# Redesigning a minibinder against an isochorismatase-like protein

Our target was an isochorismatase-like domain-containing protein from Burkholderiales.

Target sequence: MKRRTAARTIAPPPLDPSPTVLLLVDFINPLRFEGAEHLREPAQAAARAAARLRRHADAAGVQSIYANDNYGLWRADFAQLWQRCSAGRGASATMANALRPRRRDFTILKPRHSAFYATPLHLLLQQLQCRRLVLTGVAADSCLLFTAMDAYLRGYSLWVPADCTAAESDADCLQALDHMARVMKADIDPSDAGWRRLLQPGKDAG

Starting binder: SEKAEAFEILEFLDANAKPDDEEFFSLIDIGEQFYDRAFDIEQYGSPEADALREGIAELRELTREAEERRARQ

A model of the two together, with the target as the first chain:
């Protein structure tokens, strides 16, 4: 048979539902901007906490999505950005290797701070029937904050685990988390205390 | 299952890792790759289950040895 059955390839299968989605914002990061030296240690800790949280998300059937800045590299795809960071040294490589992309992860490149701005993220989340976002990433007072604002405006409920984000100072990080909790009604409990909330409502962990 | 075993080893490593413990984080990185392979085998299928099982058994032994080395400090 020479011709593919185009109808079967034109209408891809529906996505498996994921009422909660884990977002990984800007963890694949060259850390080459002014002030990056202050972010290195806390961003590494946040990436490792997010990797552990992602493992629990996998076990609970929660879909993970990278929402990553392209850093002006409009010709690169996400895999190329990851490869550049992971092949280097220092905090950039540590974070990339802690959060190696998997076959089951979705990836979105974003041109600006918010993961929703000029991206298909909202459409993808609707196809996943998502109502709740777990937001992780850097920086807490920048891309993550802008993403949380856009998610809140679109009606998503939010969990921003305090140990899965970082800023250039602890004070800036805490201030951003407090703002998200008060204004965007985000839960900010750390992931080591809160990962069980990824489980289905009304079911015990086992 | 290999997925459950890799998960268990990773939980131990994460609970005991200190910020600058390169050995524990190296083992975590390896373990995550084994966990990912196990997950994919269950979801998509694969003929490589024996090699994965052997790799996870080695990960468990290396984890035990790393814990013992740190406990002697």
């Amino acid at each position: 048979m020479k011709r593919r059955t185009a109808a079967r390839t034109i209408a891809p299968p529906p996505l498996d539902p994921s009422p909660t989605v884990l977002l990984l914002v800007d963890f694949i990061n060259p850390l080459r901007f002014e002030g990056a030296e202050h972010l290195r240690e806390p961003a590494q800790a946040a990436a490792r906490a997010a990797a552990r949280l992602r493992r629990h998300a996998d076990a609970a059937g929660v879909q993970s999505i990278y929402a990553n800045d392209n850093y002006g590299l409009w010709r690169a795809d996400f895999a190329q950005l990851w490869q550049r960071c992971s092949a280097g040294r220092g905090a950039s490589a540590t974070m990339a290797n802690a959060l190696r992309p998997r076959r089951r992860d979705f990836t979105i490149l974003k041109p600006r701070h918010s993961a929703f701005y000029a991206t298909p993220l909202h459409l993808l989340l609707q196809q996943l029937q998502c109502r709740r976002l777990v937001l992780t990433g850097v920086a807490a007072d920048s891309c993550l904050l802008f993403t949380a604002m856009d998610a809140y405006l679109r009606g998503y409920s939010l969990w921003v685990p305090a140990d899965c984000t970082a800023a250039e100072s602890d004070a800036d990080c805490l201030q951003a988390l407090d703002h998200m909790a008060r204004v965007m009604k985000a839960d900010i409990d750390p992931s080591d205390a809160g990962w069980r909330r990824l489980l289905q409502p009304g079911k015990d962990a086992g | 299952s290999e997925k459950a075993e890799a998960f268990e080893i990773l939980e131990f490593l994460d609970a005991n890792a200190k910020p600058d413990d390169e050995e524990f984080f190296s083992l975590i990185d390896i373990g995550e790759q084994f966990y990912d392979r196990a997950f994919d085998i269950e979801q998509y299928g694969s003929p490589e289950a024996d090699a994965l099982r052997e790799g996870i058994a080695e990960l468990r032994e290396l984890t035990r040895e790393a814990e013992e080395r740190r406990a002697r400090q």

Every structure and binding outcome here came from computation rather than experiment.

1. Modeling suggested that, upon p.Gln33Ile, the binder retained its affinity for the target. On the binder's second helix, glutamine and isoleucine both rested against the target's Arg100, so the amide seemed dispensable. The starting design remained the current lead.

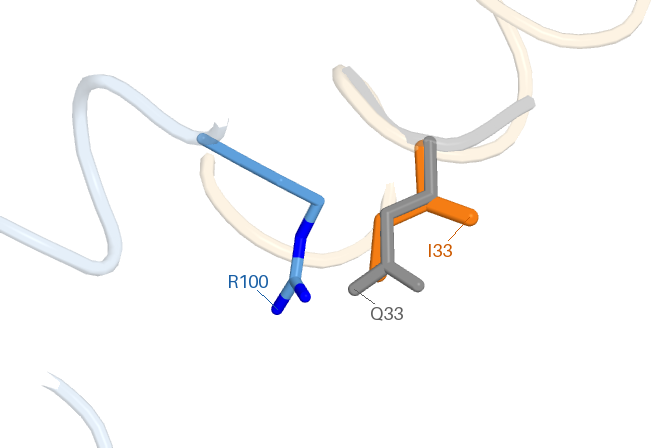
The p.Gln33Ile change beside target Arg100, with the old side chain gray, the new one orange and the target's residues blue. The close-ups each come from a single predicted structure, whose polar contacts are dashed; the discussion ignores those that don't recur across predictions.

2. With p.Phe39Asp, predicted binding weakened. Phe39, farther along the second helix, had lain against the target's Asp58 and Arg104, and the variant could not be placed reliably. Losing the ring and bringing a negative charge near Asp58 may both have hurt.

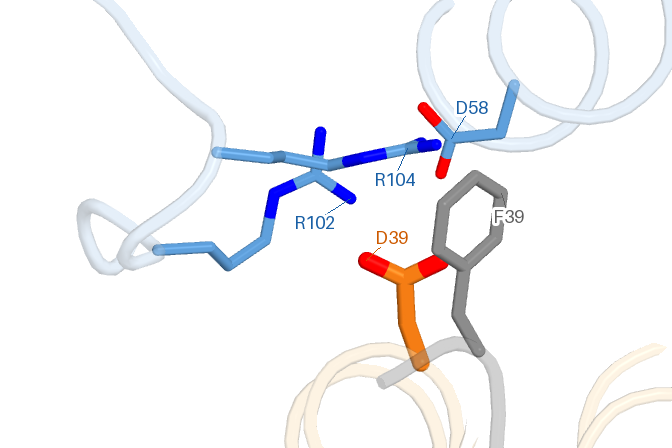
The p.Phe39Asp change with target Asp58, Arg102 and Arg104.

3. Pairing p.Gln33Ile with p.Phe39Leu gave a predicted affinity loss, and the binding geometry became uncertain. Since Ile33 alone had been neutral, suspicion fell on Leu39, whose shorter, branched side chain may have fitted poorly against the target's Asp58 and Arg104.

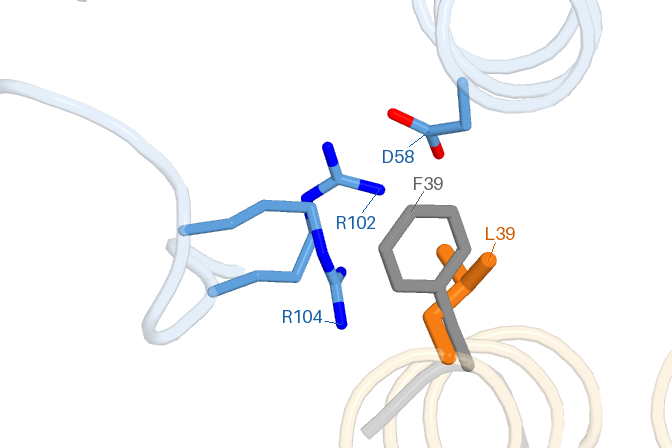
The p.Phe39Leu change with target Asp58, Arg102 and Arg104.

4. Under p.Phe7Leu, p.Glu11Gln, p.Asp14Tyr and p.Phe39Tyr, modeled binding was far worse, with no dependable arrangement of the complex. On the first helix, Phe7 had touched the target's Arg55 and His56, Glu11 had formed salt bridges with its Arg52 and Arg55, and Asp14 had also paired with Arg55. Removing both acids was plausibly costly, but no single change could be blamed.

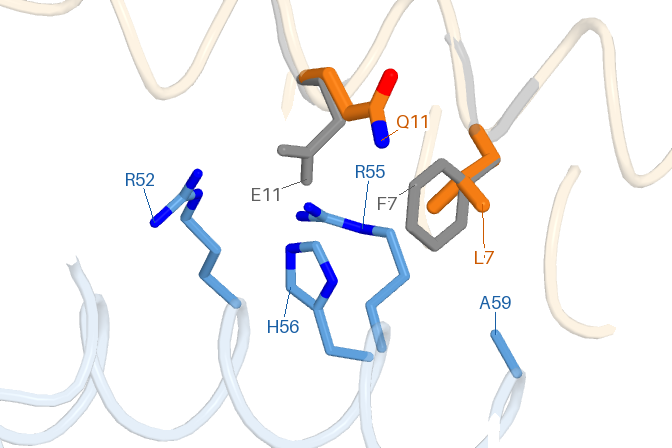
The p.Glu11Gln and p.Phe7Leu changes laid onto the earlier pose, with target Arg52, Arg55 and His56.

5. When we put p.Phe25Arg into the binder, predicted affinity rose, and this became the current lead. Like the ring it replaced on the second helix, Arg25 leaned on the target's Arg48, although it brought like charges together. But the binder also shifted: its Asp29 gained a salt bridge to Arg48, and its Glu32 settled against Ala51 and Arg55. Those gains may have outweighed the loss of the bridges from Asp36 and Asp40 to target Arg104, and of Gln33's contact with target Arg100.

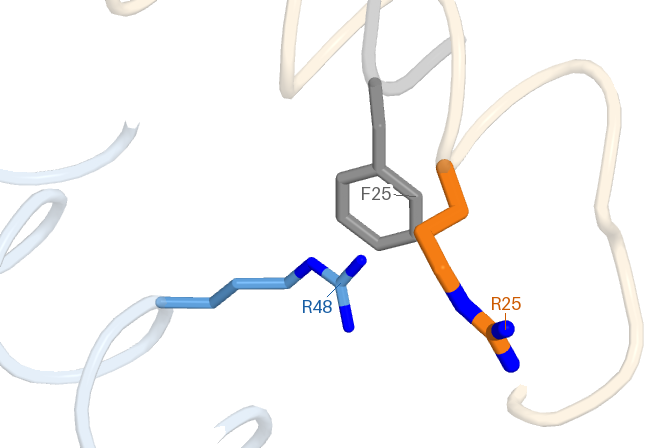
The p.Phe25Arg change beside target Arg48.

6. Our calculations indicated that p.Leu10Tyr strongly disfavored complex formation. Leu10, on the first helix, had sat against the target's Arg55, and the variant found no convincing placement. Perhaps the larger ring crowded an arginine already surrounded by binder side chains.

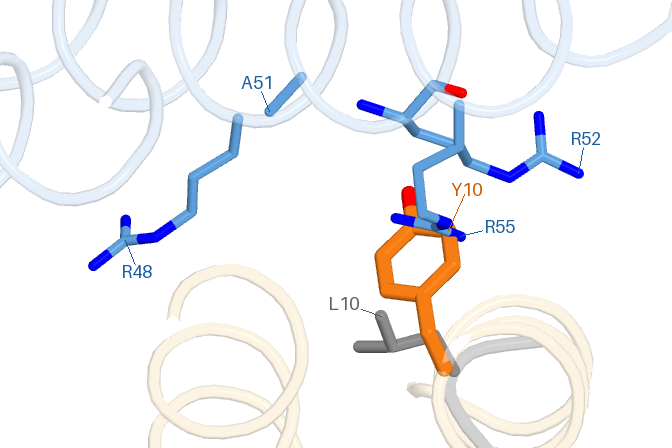
The p.Leu10Tyr change laid onto the earlier pose, with target Arg48, Ala51, Arg52 and Arg55.

7. Modeling suggested that, upon p.Asp14Glu, p.Lys18Pro, p.Asp36Ser and p.Ile41Val, the binder gained affinity. Glu14 kept the salt bridge to target Arg55 but lost one that Asp14 had by then made with Arg52. On the second helix, Ser36 hydrogen-bonded to target Arg54, replacing aspartate's bridges to Arg54 and Arg102. Neither Pro18, in a loop, nor Val41 touched the target consistently. The contacts did not explain the gain, and all four changes entered the current lead together.

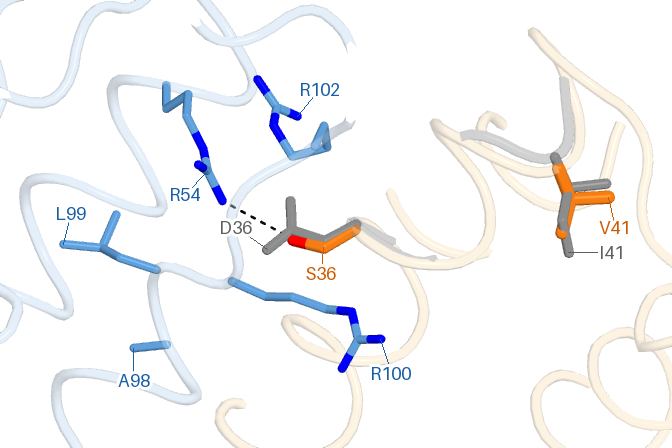
The p.Asp36Ser and p.Ile41Val changes with target Arg54, Arg100 and Arg102.

8. With p.Phe39Met, predicted binding improved. Methionine kept the ring's contacts with target Asp58 and Arg102 and also reached Arg104, while the binder's Ser36 gained contact with Arg102. A flexible, unbranched chain probably followed this surface better. Met39 joined the current lead.

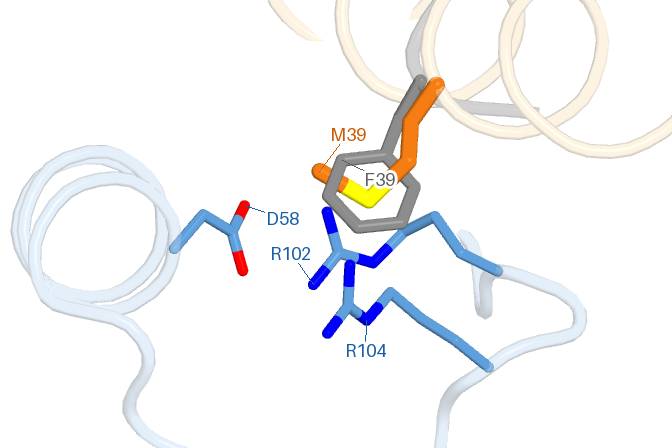
The p.Phe39Met change with target Asp58, Arg102 and Arg104.

9. Combining p.Glu11Ile and p.Asp40Glu gave a large predicted affinity loss and left the binder's position in doubt. Isoleucine could supply neither Glu11's salt bridge to target Arg55 nor its hydrogen bond to His56. On the second helix, Asp40 had hydrogen-bonded to the backbone of target Arg103, which a longer acid might overshoot. Either change could have been responsible.

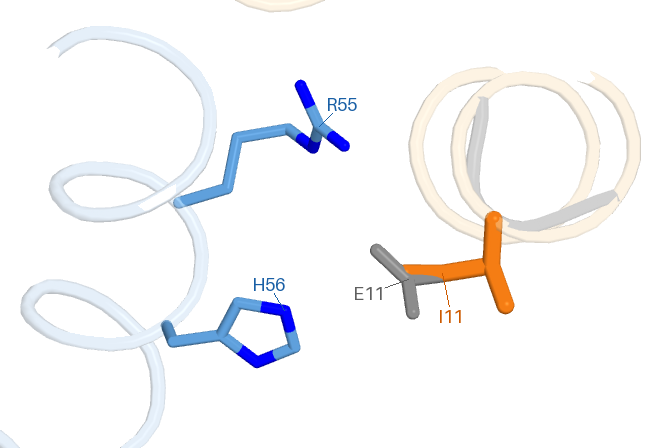
The p.Glu11Ile change laid onto the earlier pose, with target Arg55 and His56.

10. Under p.Ser36Gln, computed binding was much worse. Glutamine exchanged serine's hydrogen bond to target Arg54 for bonds to the backbone of Ala98 and Arg100. Meanwhile, the binder's Glu32 lost touch with Ala98, and its Arg37 with Arg100. The longer side chain apparently made its bonds at its neighbors' expense.

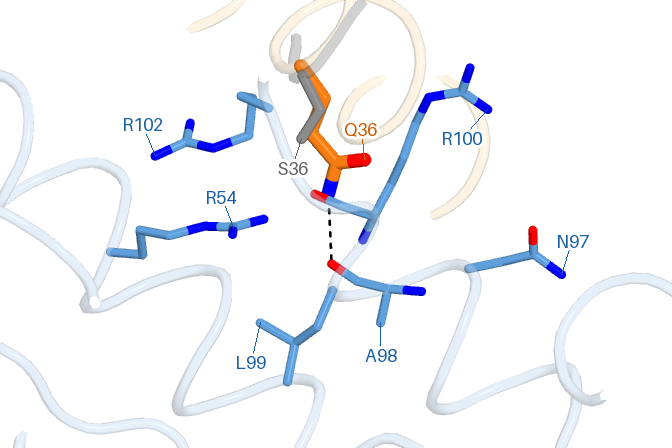
The p.Ser36Gln change with target Arg54, Ala98, Arg100 and Arg102.

11. When we put p.Glu14Phe, p.Gln33Ala, p.Met39Leu and p.Asp40Phe into the binder, predicted affinity fell sharply, and no trustworthy complex emerged. Rings replaced the acids that had engaged target Arg55 and Arg103, position 33 shrank beside target Asn97, and position 39 again carried leucine. Several costs were plausible, and this trial could not separate them.

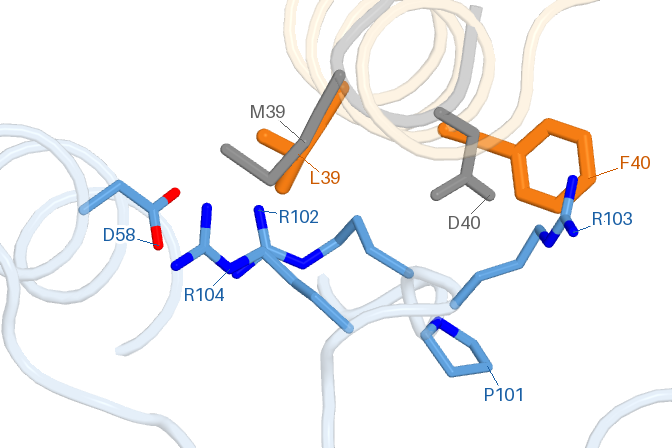
The p.Asp40Phe and p.Met39Leu changes laid onto the earlier pose, with target Asp58, Arg102, Arg103 and Arg104.

12. Our calculations indicated that p.Gln33Ile was about neutral toward complex formation. Position 33 now lay against the target's Asn97, and either side chain made that contact. The current lead kept glutamine.

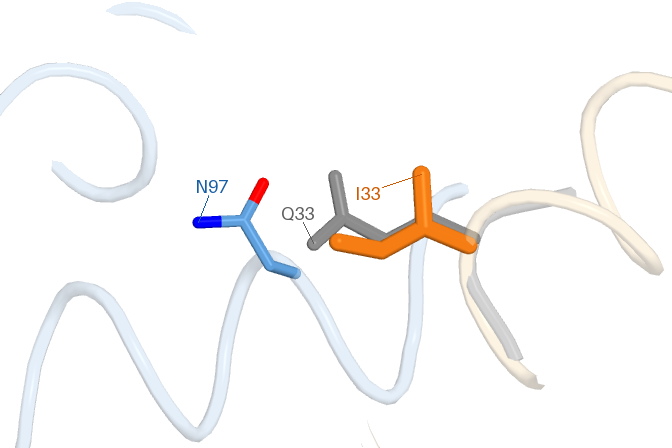
The p.Gln33Ile change beside target Asn97.

13. Modeling suggested that, upon p.Leu10Gln and p.Ser36Trp, the binder lost much of its affinity, and its placement became unreliable. Glutamine put a polar group where leucine had covered target Arg55, while tryptophan put great bulk where serine had bonded to target Arg54. Crowding at position 36 would fit trial 10, though neither change was tested alone.

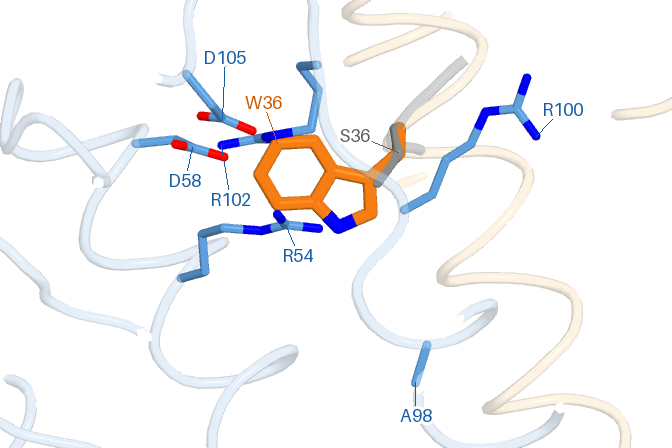
The p.Ser36Trp change laid onto the earlier pose, with target Arg54, Arg100 and Arg102.

14. With p.Gln33Ile and p.Asp50Pro, predicted binding improved, and both entered the current lead. Ile33 still touched target Asn97, the binder's Glu32 lost contact with Ala98, and position 50, on the third helix, made no lasting target contact before or after. Because Ile33 alone had been neutral, proline seemed to matter, by itself or in combination. It may have adjusted the binder's fold, but the contacts offered no explanation.

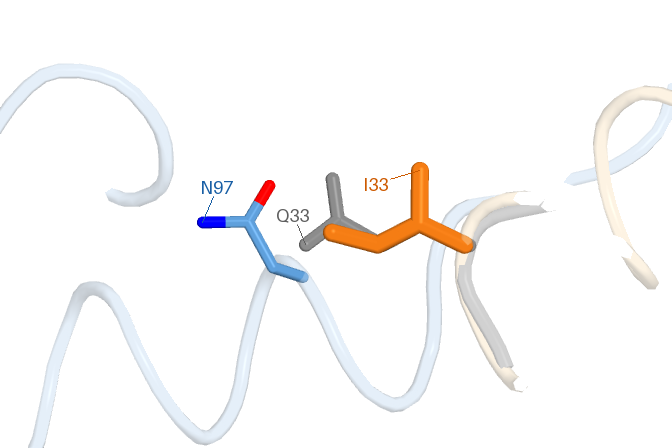
The p.Gln33Ile change with target Asn97.

15. The variant with p.Glu14Asp and p.Glu32Tyr showed a large predicted affinity loss and had no well-defined binding mode. Glu32 had rested on target Ala51 and formed a salt bridge with Arg55. Since earlier leads had tolerated Asp14, the bulky, uncharged tyrosine was the likelier cause.

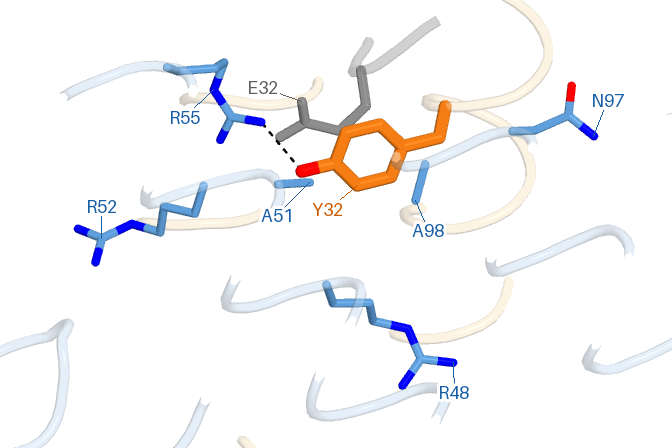
The p.Glu32Tyr change with target Ala51, Arg55 and Ala98.

16. Under p.Tyr35Gly, modeled binding was far worse, and the binder could not be positioned with confidence. Tyr35 had lain against target Arg55 and hydrogen-bonded to Asp58. Glycine had no side chain for either job and may also have loosened the second helix.

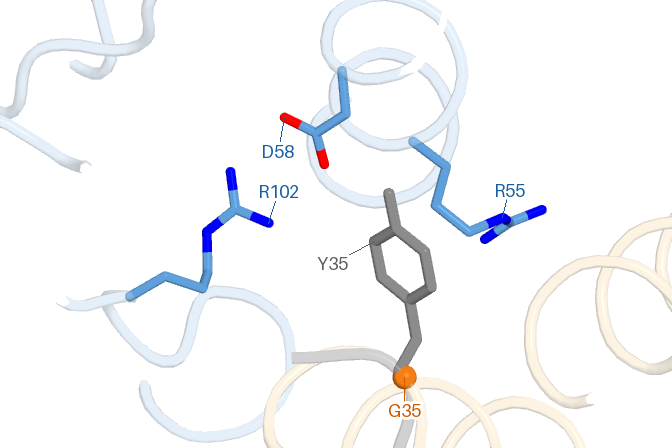
The p.Tyr35Gly change laid onto the earlier pose, with target Arg55, Asp58 and Arg102.

The best design was therefore the one from trial 14, with a confidently modeled interface and far better predicted binding than the start. It carried p.Asp14Glu, p.Lys18Pro, p.Phe25Arg, p.Gln33Ile, p.Asp36Ser, p.Phe39Met, p.Ile41Val and p.Asp50Pro.

Final binder: SEKAEAFEILEFLEANAPPDDEEFRSLIDIGEIFYSRAMDVEQYGSPEAPALREGIAELRELTREAEERRARQ

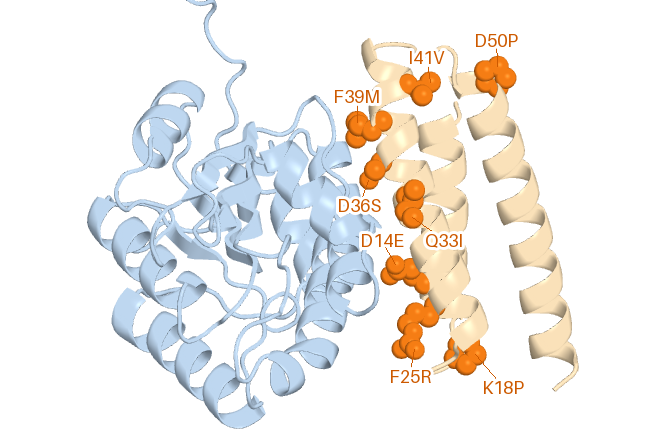
The final complex, with the target pale blue, the binder pale orange and side chains that differ from the start as orange spheres.

So what did this arginine-rich surface want? The predictions favored surrounding target Arg55 with acids at binder positions 11, 14 and 32, and with the nonpolar surfaces of Phe7, Leu10 and Tyr35. Toward the target's Arg100 to Arg104 loop, they favored a small hydrogen-bonding serine at 36 and a flexible methionine at 39, with Asp40 retained. Near target Arg48 they preferred Arg25, in a pose where Asp29 supplied the opposite charge, while position 33 accepted glutamine or isoleucine.

The predictions argued against tyrosine at 10, long or bulky side chains at 36, glycine at 35, and aspartate or probably leucine at 39. They also discouraged removing the acids around Arg55, although that evidence came only from combined changes.